A tryptophan on a loop is the most distinctive residue of this site. The target is a flavin reductase family protein from Actinomycetes, and the binder is a minibinder of 89 residues. The structures are computed, and so is every binding outcome: none of it is a measured value, and whether any of these designs really binds is unknown.

Target sequence: MTSPAHETVGAEHLRRLLRRWATTVTVVTAAGDGRPFGFTATSFTSVSLRPPVMSFCVDRGSSSWTMLREAEHVAVHVLDAGQADLARTFATRGIDRFAATGWRPGPYGVPLLPRSLAWLVCHVSARIPAGDHVIVLAEPLEAQIGDGSPLLYHDGQYAALA

Starting binder sequence: SDEEEEFEELFKKLEEKVDSNEYTEETIKEIYNILEQAYEISANMLVRLLERFIEENKDDVIKINLVIHLAKVLLKVIEGFPDFFEEDQ

The two are predicted to dock like this:
């Protein structure tokens, strides 16, 4: 069977089903040897309430995985609707991602960004291989929640609540 | 049919693991592998599994979050669907 139409219909339906599930846009930060690093993650979600467990995934081939592989703590910054440019910056290779925004050390030494909707400082509890990605489980330890509306990632695009 | 028997077996396994309420590394791996097994049979098998799971668990957003999250990871890995996640290269 070489007809792509049957396989294409099934895969397209699956793509449409899963694209309906919007996610919040985050920037995940960690420190290594006193140097901050961070990356945009649109896979961040809650997977348990009791105990509280969050998850995100990361490409094993990315420079972010090199630092995240051994990090015990991360900060997850939930971006607000006006921060799409920040999300693009932390998804762009080969630049100093912290040049425009700055940062300060937070709990456990994690870099905190100054203008997020919210942040969570988490302990990394698991790193689960999944092909060329890793599923990270993270337990929130501390949080700060501000005012505003979240930046969303939906249907391959940044978006905001109406 | 053999496909209907396989679907029912996979769905039963999925429900059992999600309902264990143990969100350990091993449980997450087992759920991910069930979704992978479904997709290896066919994309339609995974669609059927997800749609039934969502319908039967519509009152438990966290269970749905978990399964959808893992399904997105699987499809990103296997199909490379670029529109699910924006990630650092």
């Amino acid at each position: 069977m070489t007809s792509p139409a049957h396989e294409t219909v099934g895969a397209e339906h699956l793509r449409r089903l899963l694209r309906r599930w919007a996610t919040t846009v985050t920037v995940v930060t960690a420190a290594g040897d006193g140097r901050p690093f961070g990356f945009t993650a649109t896979s961040f979600t809650s997977v348990s309430l009791r105990p509280p467990v969050m998850s995100f995934c990361v490409d094993r081939g990315s420079s972010s995985w090199t630092m995240l592989r051994e990090a015990e703590h991360v900060a997850v910054h939930v971006l607000d609707a006006g921060q799409a440019d920040l999300a693009r910056t932390f998804a762009t290779r080969g630049i100093d991602r912290f040049a425009a925004t700055g940062w300060r050390p937070g709990p456990y030494g994690v870099p905190l960004l100054p203008r997020s909707l919210a942040w969570l400082v988490c302990h990394v509890s698991a790193r689960i291989p999944a092909g060329d990605h890793v599923i990270v489980l993270a337990e929130p330890l501390e949080a700060q929640i501000g005012d505003g509306s979240p930046l969303l990632y939906h249907d391959g695009q940044y978006a905001a609540l109406a | 049919s053999d496909e209907e028997e396989e679907f029912e077996e996979l769905f039963k396994k999925l429900e059992e693991k999600v309902d264990s309420n143990e969100y350990t590394e091993e449980t997450i791996k087992e759920i991910y592998n069930i979704l992978e097994q479904a997709y290896e049979i066919s994309a339609n098998m995974l669609v059927r599994l997800l749609e039934r799971f969502i319908e039967e668990n519509k009152d438990d957003v966290i269970k749905i979050n978990l399964v959808i999250h893992l399904a997105k990871v699987l499809l990103k890995v296997i199909e490379g669907f670029p529109d699910f996640f924006e990630e650092d290269q």

The tryptophan is the target's Trp21. In the starting design, the binder's Ile54, Ile64 and Ile68 pack against it, and the side chain of Lys72 hydrogen-bonds to its backbone. Nearby, the target's Leu14, Leu17 and Leu18 continue the greasy surface, and most of what meets them comes from binder helices 3 and 4. The binder's C-terminal loop runs over a more charged area, where Asp83 forms salt bridges with the target's Arg15 and Arg19, and Asp88 forms one with Arg97. Each round below applies its mutations to the best design so far.

The first round combines I62Q and V77T, both on helix 4. Ile62 packs on the target's Val47, Ser48 and Leu49, and Val77 packs on His133. Status of I62Q with V77T: predicted affinity is far lower than the starting design's, which stays in place. Gln62 keeps its neighbors and adds hydrogen bonds to Ser46 and the backbone of Ser48. Thr77 leaves His133 for Gly131 and a hydrogen bond to the backbone of Ala130. The lost nonpolar packing on His133 is a possible cause.

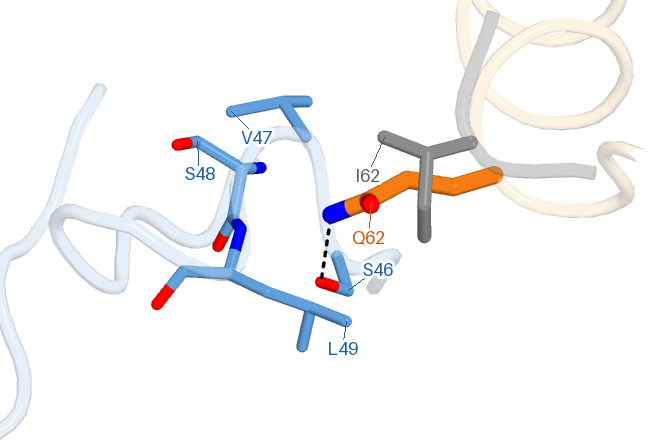
Close-up of I62Q near the target's Ser46, Val47, Ser48 and Leu49, with the old side chain in gray, the new one in orange and the target in blue. Here and below, any dashes link polar atoms that lie close in one sampled model; only those that persist from model to model count as bonds in the text.

Next, V77T comes with F81D. Val77 again starts on His133, and Phe81, in the C-terminal loop, packs on Arg15. Binding is evaluated for the pair, which is predicted to hurt it, so the starting design remains the best. Thr77 now touches Gly131 instead of His133. Asp81 does form a salt bridge with Arg15, but Asp83 loses its own bridge to that arginine, so the new charge probably replaces an interaction more than it adds one.

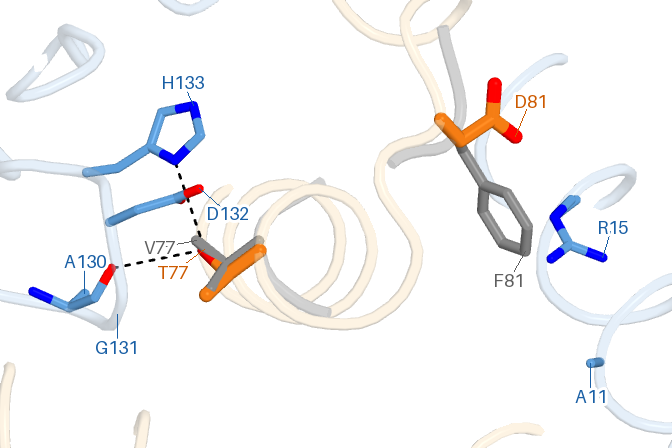
Close-up of V77T and F81D, with the target's Ala11, Arg15, Ala130, Gly131, Asp132 and His133.

Three mutations follow: L46I and E51T on helix 3, and V73A on helix 4. Leu46 packs on Leu14, Glu51 hydrogen-bonds to His13, and Val73 packs on Cys57 and Ile135. In our computational screen, the trio is predicted to weaken binding severely, and the starting design is kept. The model gives no reliable placement for the variant, so new contacts can't be read. Alanine's smaller side chain would offer less nonpolar surface at position 73, which may be part of the problem.

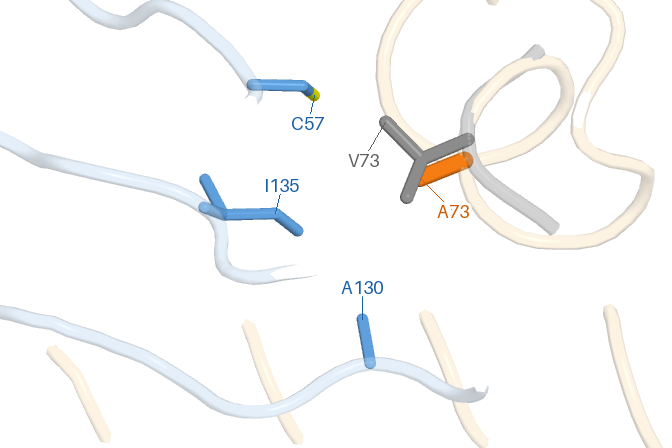
Close-up of V73A, with the target's Cys57, Ala130 and Ile135.

A43P and V77T make up the next round. Ala43, on helix 3, packs on the target's Gly10, while Val77 is still on His133. Once both are in the sequence, affinity is expected to be lower, and the best design so far doesn't change. Pro43 touches Gly10 and Ala11, so contact there is not lost. Thr77 gives up His133 for Gly131 and a hydrogen bond to Asp132, an exchange of nonpolar packing for polarity that may not pay.

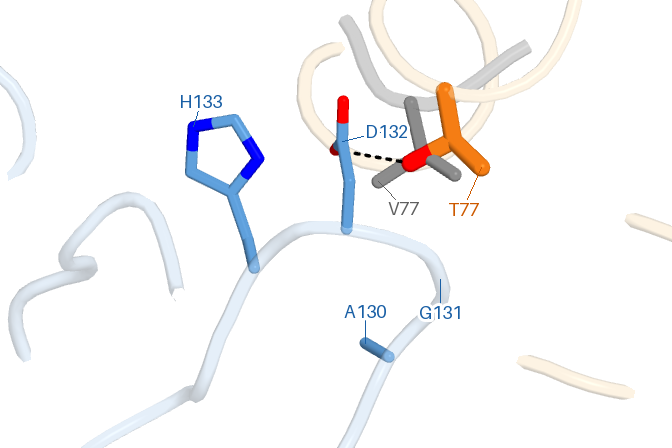
Close-up of V77T, with the target's Ala130, Gly131, Asp132 and His133.

E51D is then paired with F81L. Glu51 hydrogen-bonds to His13, and Phe81 packs on Arg15. Predicted affinity class for the pair: badly compromised, so the starting design still stands. The interface isn't modelled dependably enough to list new contacts. Both replacements keep the general character of the old side chain but are smaller, and reduced reach is a plausible, unproven reason.

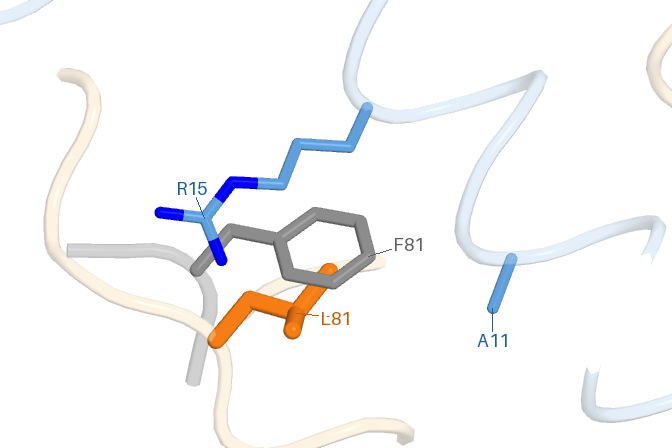
Close-up of F81L, with the target's Ala11 and Arg15.

Another trio changes H69M on helix 4, and F84L and E86V in the C-terminal loop. His69 packs on Ser43, Thr45, Ser55 and Phe56, with hydrogen bonds to Ser55 and the backbone of Ser43. Phe84 packs on Arg15, Leu18 and Arg19. Glu86 packs on Thr42, Tyr153 and Tyr158, hydrogen-bonds to Tyr153, and has a backbone hydrogen bond to Thr42. Status of the trio: predicted affinity improves over the running best, and all three mutations are carried forward. Met69 keeps Ser43 and Thr45, and Leu84 keeps Leu18. Val86 holds its three packing partners, adds Thr40, and retains the backbone hydrogen bond. Less polar side chains at 69 and 86 may suit these surfaces, but the round can't say which mutation helps.

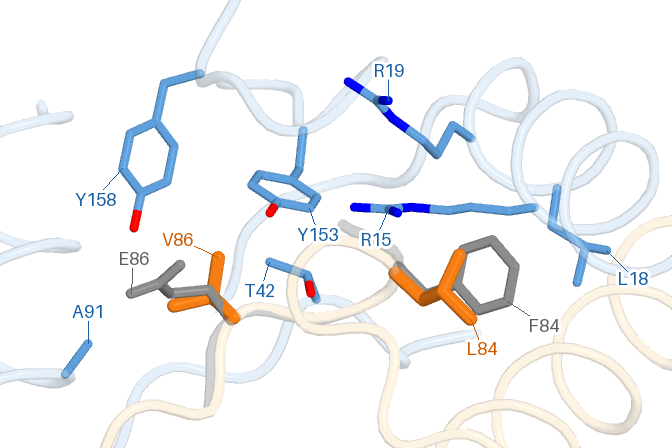
Close-up of E86V and F84L, with the target's Arg15, Leu18, Arg19, Thr42, Ala91, Tyr153 and Tyr158.

On that design, the next round tries A43N, M69A and A71G. Ala43 packs on Gly10 and Ala11, Met69 on Ser43 and Thr45, and Ala71 on Leu18. Binding is evaluated for the trio, which is predicted to hurt it badly, and none of the three is kept. No trustworthy pose comes out, so the new contacts are unknown. All three positions face the target, and M69A and A71G both remove nonpolar surface, a likely cost.

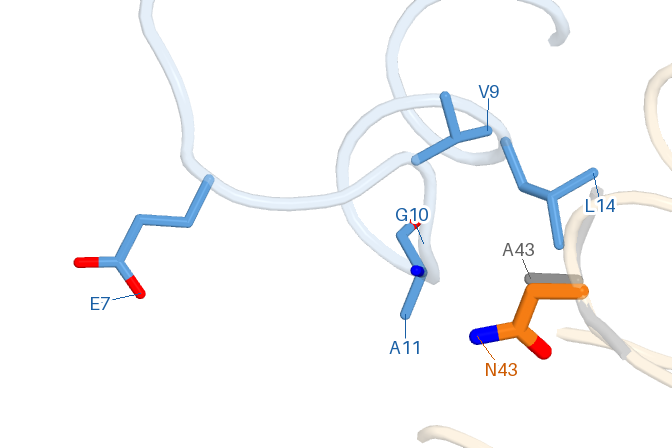
Close-up of A43N, with the target's Glu7, Val9, Gly10, Ala11 and Leu14.

V47L, on helix 3, now joins I62Q, on helix 4. The binder's Val47 packs on His13 and Leu14, and Ile62 touches only Leu49 in the current design. In our computational screen, the pair is predicted to strengthen binding, and both mutations are carried forward. Leu47 keeps the same two partners. Gln62 packs on Ser46 and hydrogen-bonds to the backbone of the target's Val47. A polar side chain seems able to serve at position 62, since Gln62 also finds hydrogen bonds in the first round; the loss there may owe more to V77T, although the rest of the design differs too.

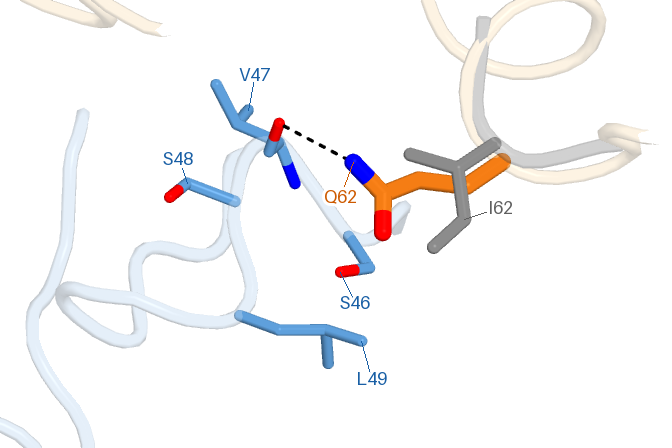
Close-up of I62Q, with the target's Ser46, Val47, Ser48 and Leu49.

L66I and K72E come next, both on helix 4. Leu66 packs on the target's Val47; Lys72 packs on Leu18, and its side chain hydrogen-bonds to the backbone of Trp21. Once both are in the sequence, affinity is expected to be much lower, and the previous design is retained. The model doesn't settle on an interface it can support. K72E reverses the charge right beside Trp21, which looks the more disruptive change, though the pair isn't separated.

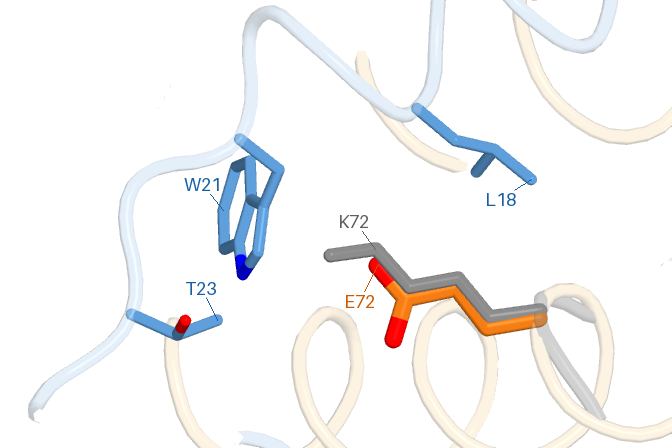
Close-up of K72E, with the target's Leu18, Trp21 and Thr23.

The following round has E6L, on helix 1, and V73L, on helix 4. Glu6 has no steady contact with the target, and Val73 packs on Cys57. Predicted affinity class for the pair: improved, and both mutations are carried forward. Leu6 still has no steady target contact. Leu73 packs on Cys57, His133 and Ile135, so its larger nonpolar side chain is the likelier source of the gain, though E6L can't be excluded.

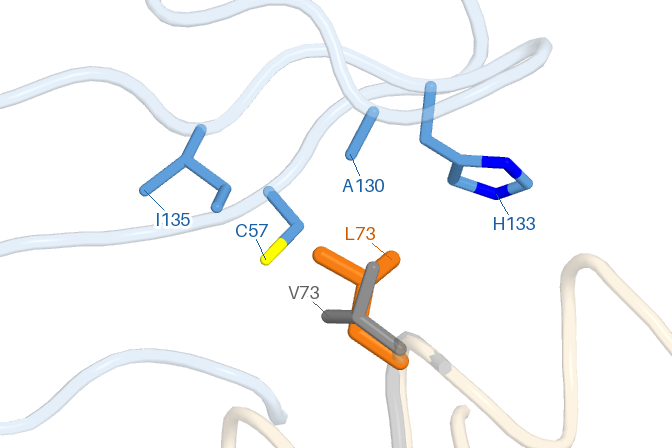
Close-up of V73L, with the target's Cys57, Ala130, His133 and Ile135.

E56K, on helix 3, is tested with V77T. Glu56 has no steady target contact, and Val77 packs on His133. Status of the pair: predicted affinity is far lower than the running best, which is unchanged. Lys56 makes no steady contact either. Thr77 swaps His133 for a hydrogen bond to Asp132, and the lost packing may contribute, but these contacts don't fully explain so large a drop.

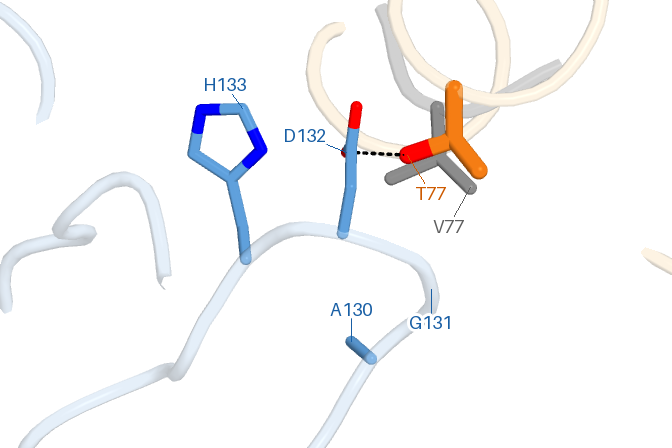
Close-up of V77T, with the target's Ala130, Gly131, Asp132 and His133.

V77T and F81D return together, now on the newer design. Val77 packs on His133, and Phe81 on Ala11 and Arg15. Binding is evaluated for the pair, which is again predicted to hurt it, this time by a wide margin, and neither is kept. Thr77 touches Gly131 and hydrogen-bonds to Asp132. Asp81 forms a salt bridge with Arg19, while Asp83 loses its bridge to Arg15. As before, the added charge seems not to make up for lost packing.

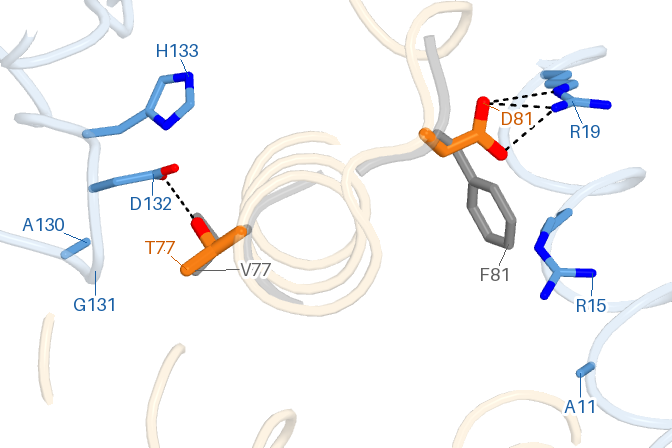
Close-up of V77T and F81D, with the target's Ala11, Arg15, Arg19, Ala130, Gly131, Asp132 and His133.

L73V returns position 73 to its original valine, alongside E87Q in the C-terminal loop. Leu73 packs on Cys57, His133 and Ile135; Glu87 makes only marginal contact with Ala91. In our computational screen, the pair is predicted to weaken binding greatly, so Leu73 and Glu87 both stay. Val73 reaches only Cys57, and Gln87 is as marginal as before. The shorter side chain at 73 is the likelier cause.

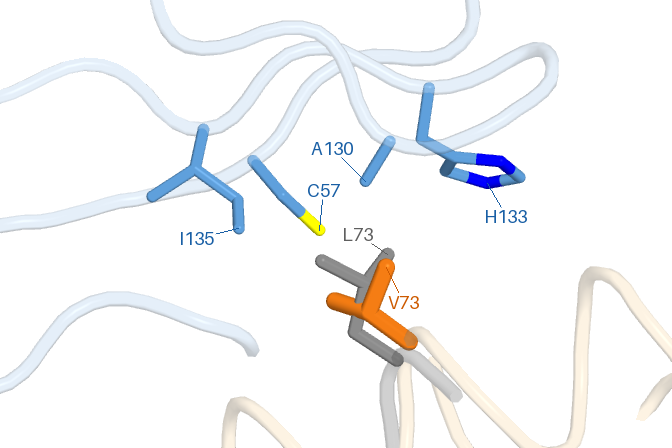
Close-up of L73V, with the target's Cys57, Ala130, His133 and Ile135.

Then come E25P and I41A, on helix 2, with V77T. Glu25 packs on Ala126 and Ile128, Ile41 has no steady target contact, and Val77 is on His133. Once all three are in the sequence, affinity is expected to be lower, and the best design so far holds. Pro25 keeps its partners and adds Leu137, and Ala41 still touches nothing steadily. Thr77 moves to Gly131 and a hydrogen bond to Asp132, so the missing His133 packing is again a candidate.

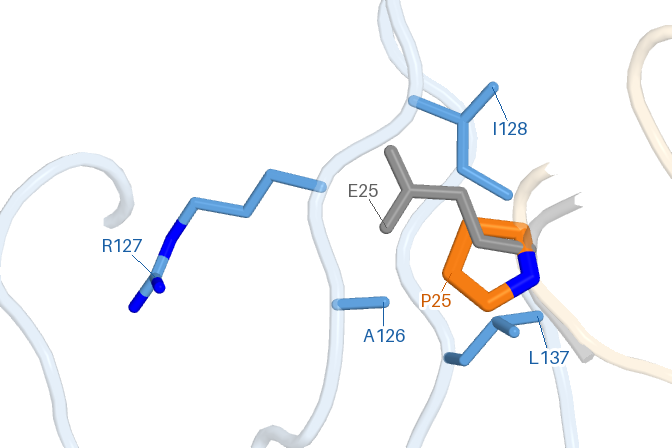
Close-up of E25P, with the target's Ala126, Arg127, Ile128 and Leu137.

F81L and L84N alter two positions in the C-terminal loop. Phe81 packs on Ala11 and Arg15, and Leu84 on Arg15, Leu18 and Arg19. Predicted affinity class for the pair: compromised, and neither is adopted. Leu81 has no steady target contact, and Asn84 only grazes Leu18, Arg19 and Tyr153. Losing nonpolar packing at both positions is a reasonable explanation.

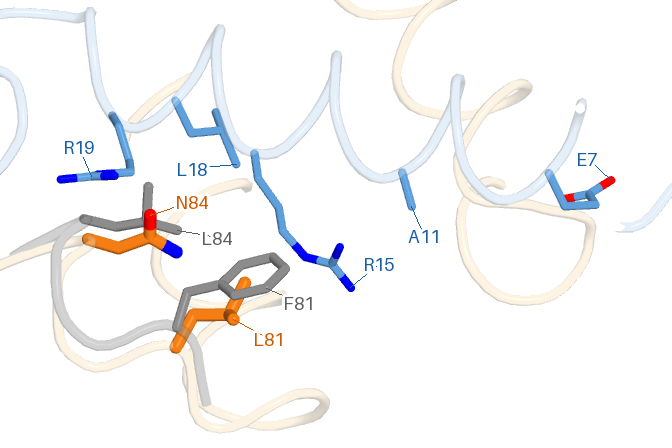
Close-up of L84N and F81L, with the target's Glu7, Ala11, Arg15, Leu18 and Arg19.

E79Y, at the end of helix 4, is paired with F85H in the loop. Glu79 has a fleeting contact with Ala11, and Phe85 packs on Thr42 and Ser43. Status of the pair: predicted affinity is diminished versus the running best, which remains. Tyr79 packs on Ala11, but Phe81 loses that same residue. His85 keeps Ser43 and drops Thr42; being smaller and more polar than phenylalanine, it may simply cover less.

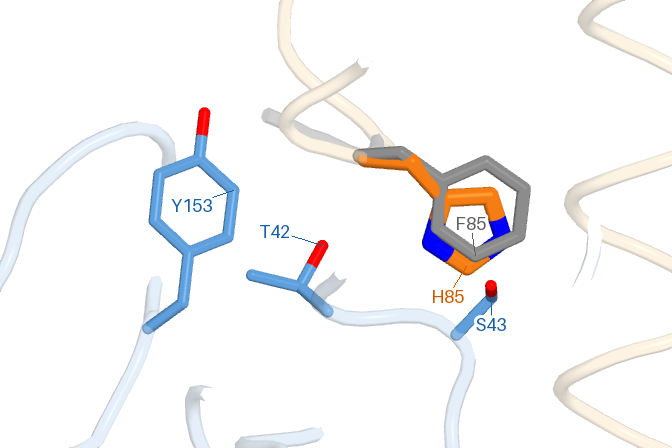
Close-up of F85H, with the target's Thr42, Ser43 and Tyr153.

This round holds A43I, L75Q and F81W. Ala43 packs on Gly10 and Ala11, Leu75 on Leu14 and Leu18, and Phe81 on Ala11 and Arg15. Binding is evaluated for the trio, which is predicted to hurt it severely, and the design is left as it was. The variant's pose is too uncertain to give contacts. L75Q puts a polar side chain against two leucines, a probable cost, while the bulkier Ile43 and Trp81 may also fit poorly.

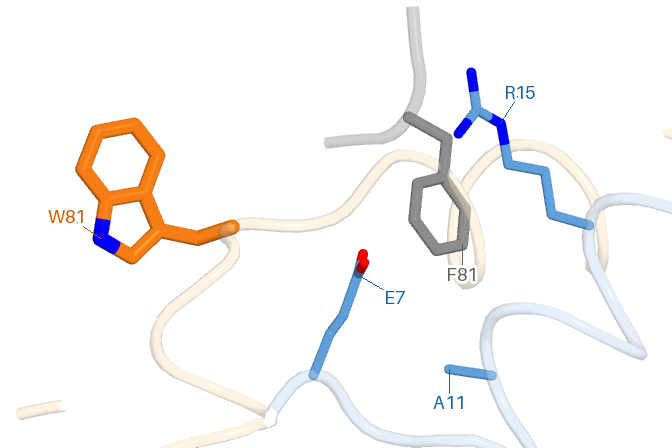
Close-up of F81W laid onto the earlier design's pose, with the target's Glu7, Ala11 and Arg15.

E25D, L73V and L84A are tested together. Glu25 packs on Ala126 and Ile128, Leu73 on Cys57, His133 and Ile135, and Leu84 on Arg15, Leu18 and Arg19. In our computational screen, the trio is predicted to weaken binding strongly, and all three are dropped. The contacts can't be read with any confidence. Every replacement is smaller than the residue it replaces, so lost reach is the simplest inference.

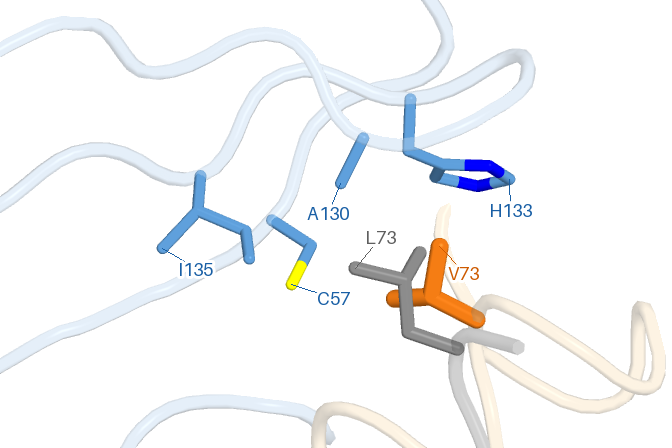
Close-up of L73V, with the target's Cys57, Ala130, His133 and Ile135.

The best design overall is therefore the one that gains E6L and V73L on top of H69M, F84L, E86V, V47L and I62Q. Its predicted binding is far better than the starting design's.

Final binder sequence: SDEEELFEELFKKLEEKVDSNEYTEETIKEIYNILEQAYEISANMLLRLLERFIEENKDDVQKINLVIMLAKLLLKVIEGFPDLFVEDQ

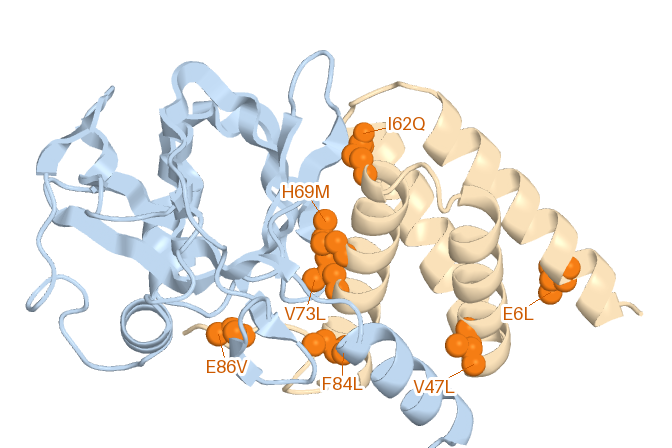
The whole final complex, with the target in pale blue, the binder in pale orange and the side chains that differ from the start as orange spheres.

What the predictions favor for this target is a largely nonpolar helical face with a well-anchored C-terminal loop. Around the target's Leu14, Leu18 and Trp21, the binder carries leucines at 46, 47, 50 and 75 and isoleucines at 64 and 68. Lys72 adds a hydrogen bond to Trp21's backbone, and a negative charge there is best avoided.

Position 73 calls for a side chain that reaches Cys57, His133 and Ile135. Leucine does so, and the rounds with valine or alanine there all lose, though always in company. Position 77 should stay valine: threonine loses every time, whatever its partner, and each time gives up His133. Position 43 seems to want a small alanine by Gly10 and Ala11, as proline, asparagine and isoleucine all appear in losing combinations.

In the loop, Phe81 is worth keeping against Ala11 and Arg15; aspartate, leucine and tryptophan all fare worse, again never alone. Position 84 favors leucine over asparagine or alanine, and Phe85 looks better than histidine. Met69 and Val86 arrive with Leu84 in one improving round, so their separate credit is unknown. Acids still matter where the target offers arginines: Asp83 pairs with Arg15 and Arg19, and Asp88 with Arg97, but neither is tested by mutation. An extra acid at 81 doesn't help.

Polar side chains aren't excluded. Gln62 works beside Ser46 and the backbone of the target's Val47. The general caution is against trading nonpolar packing for a new hydrogen bond or charge, and against shortening side chains that already reach the target.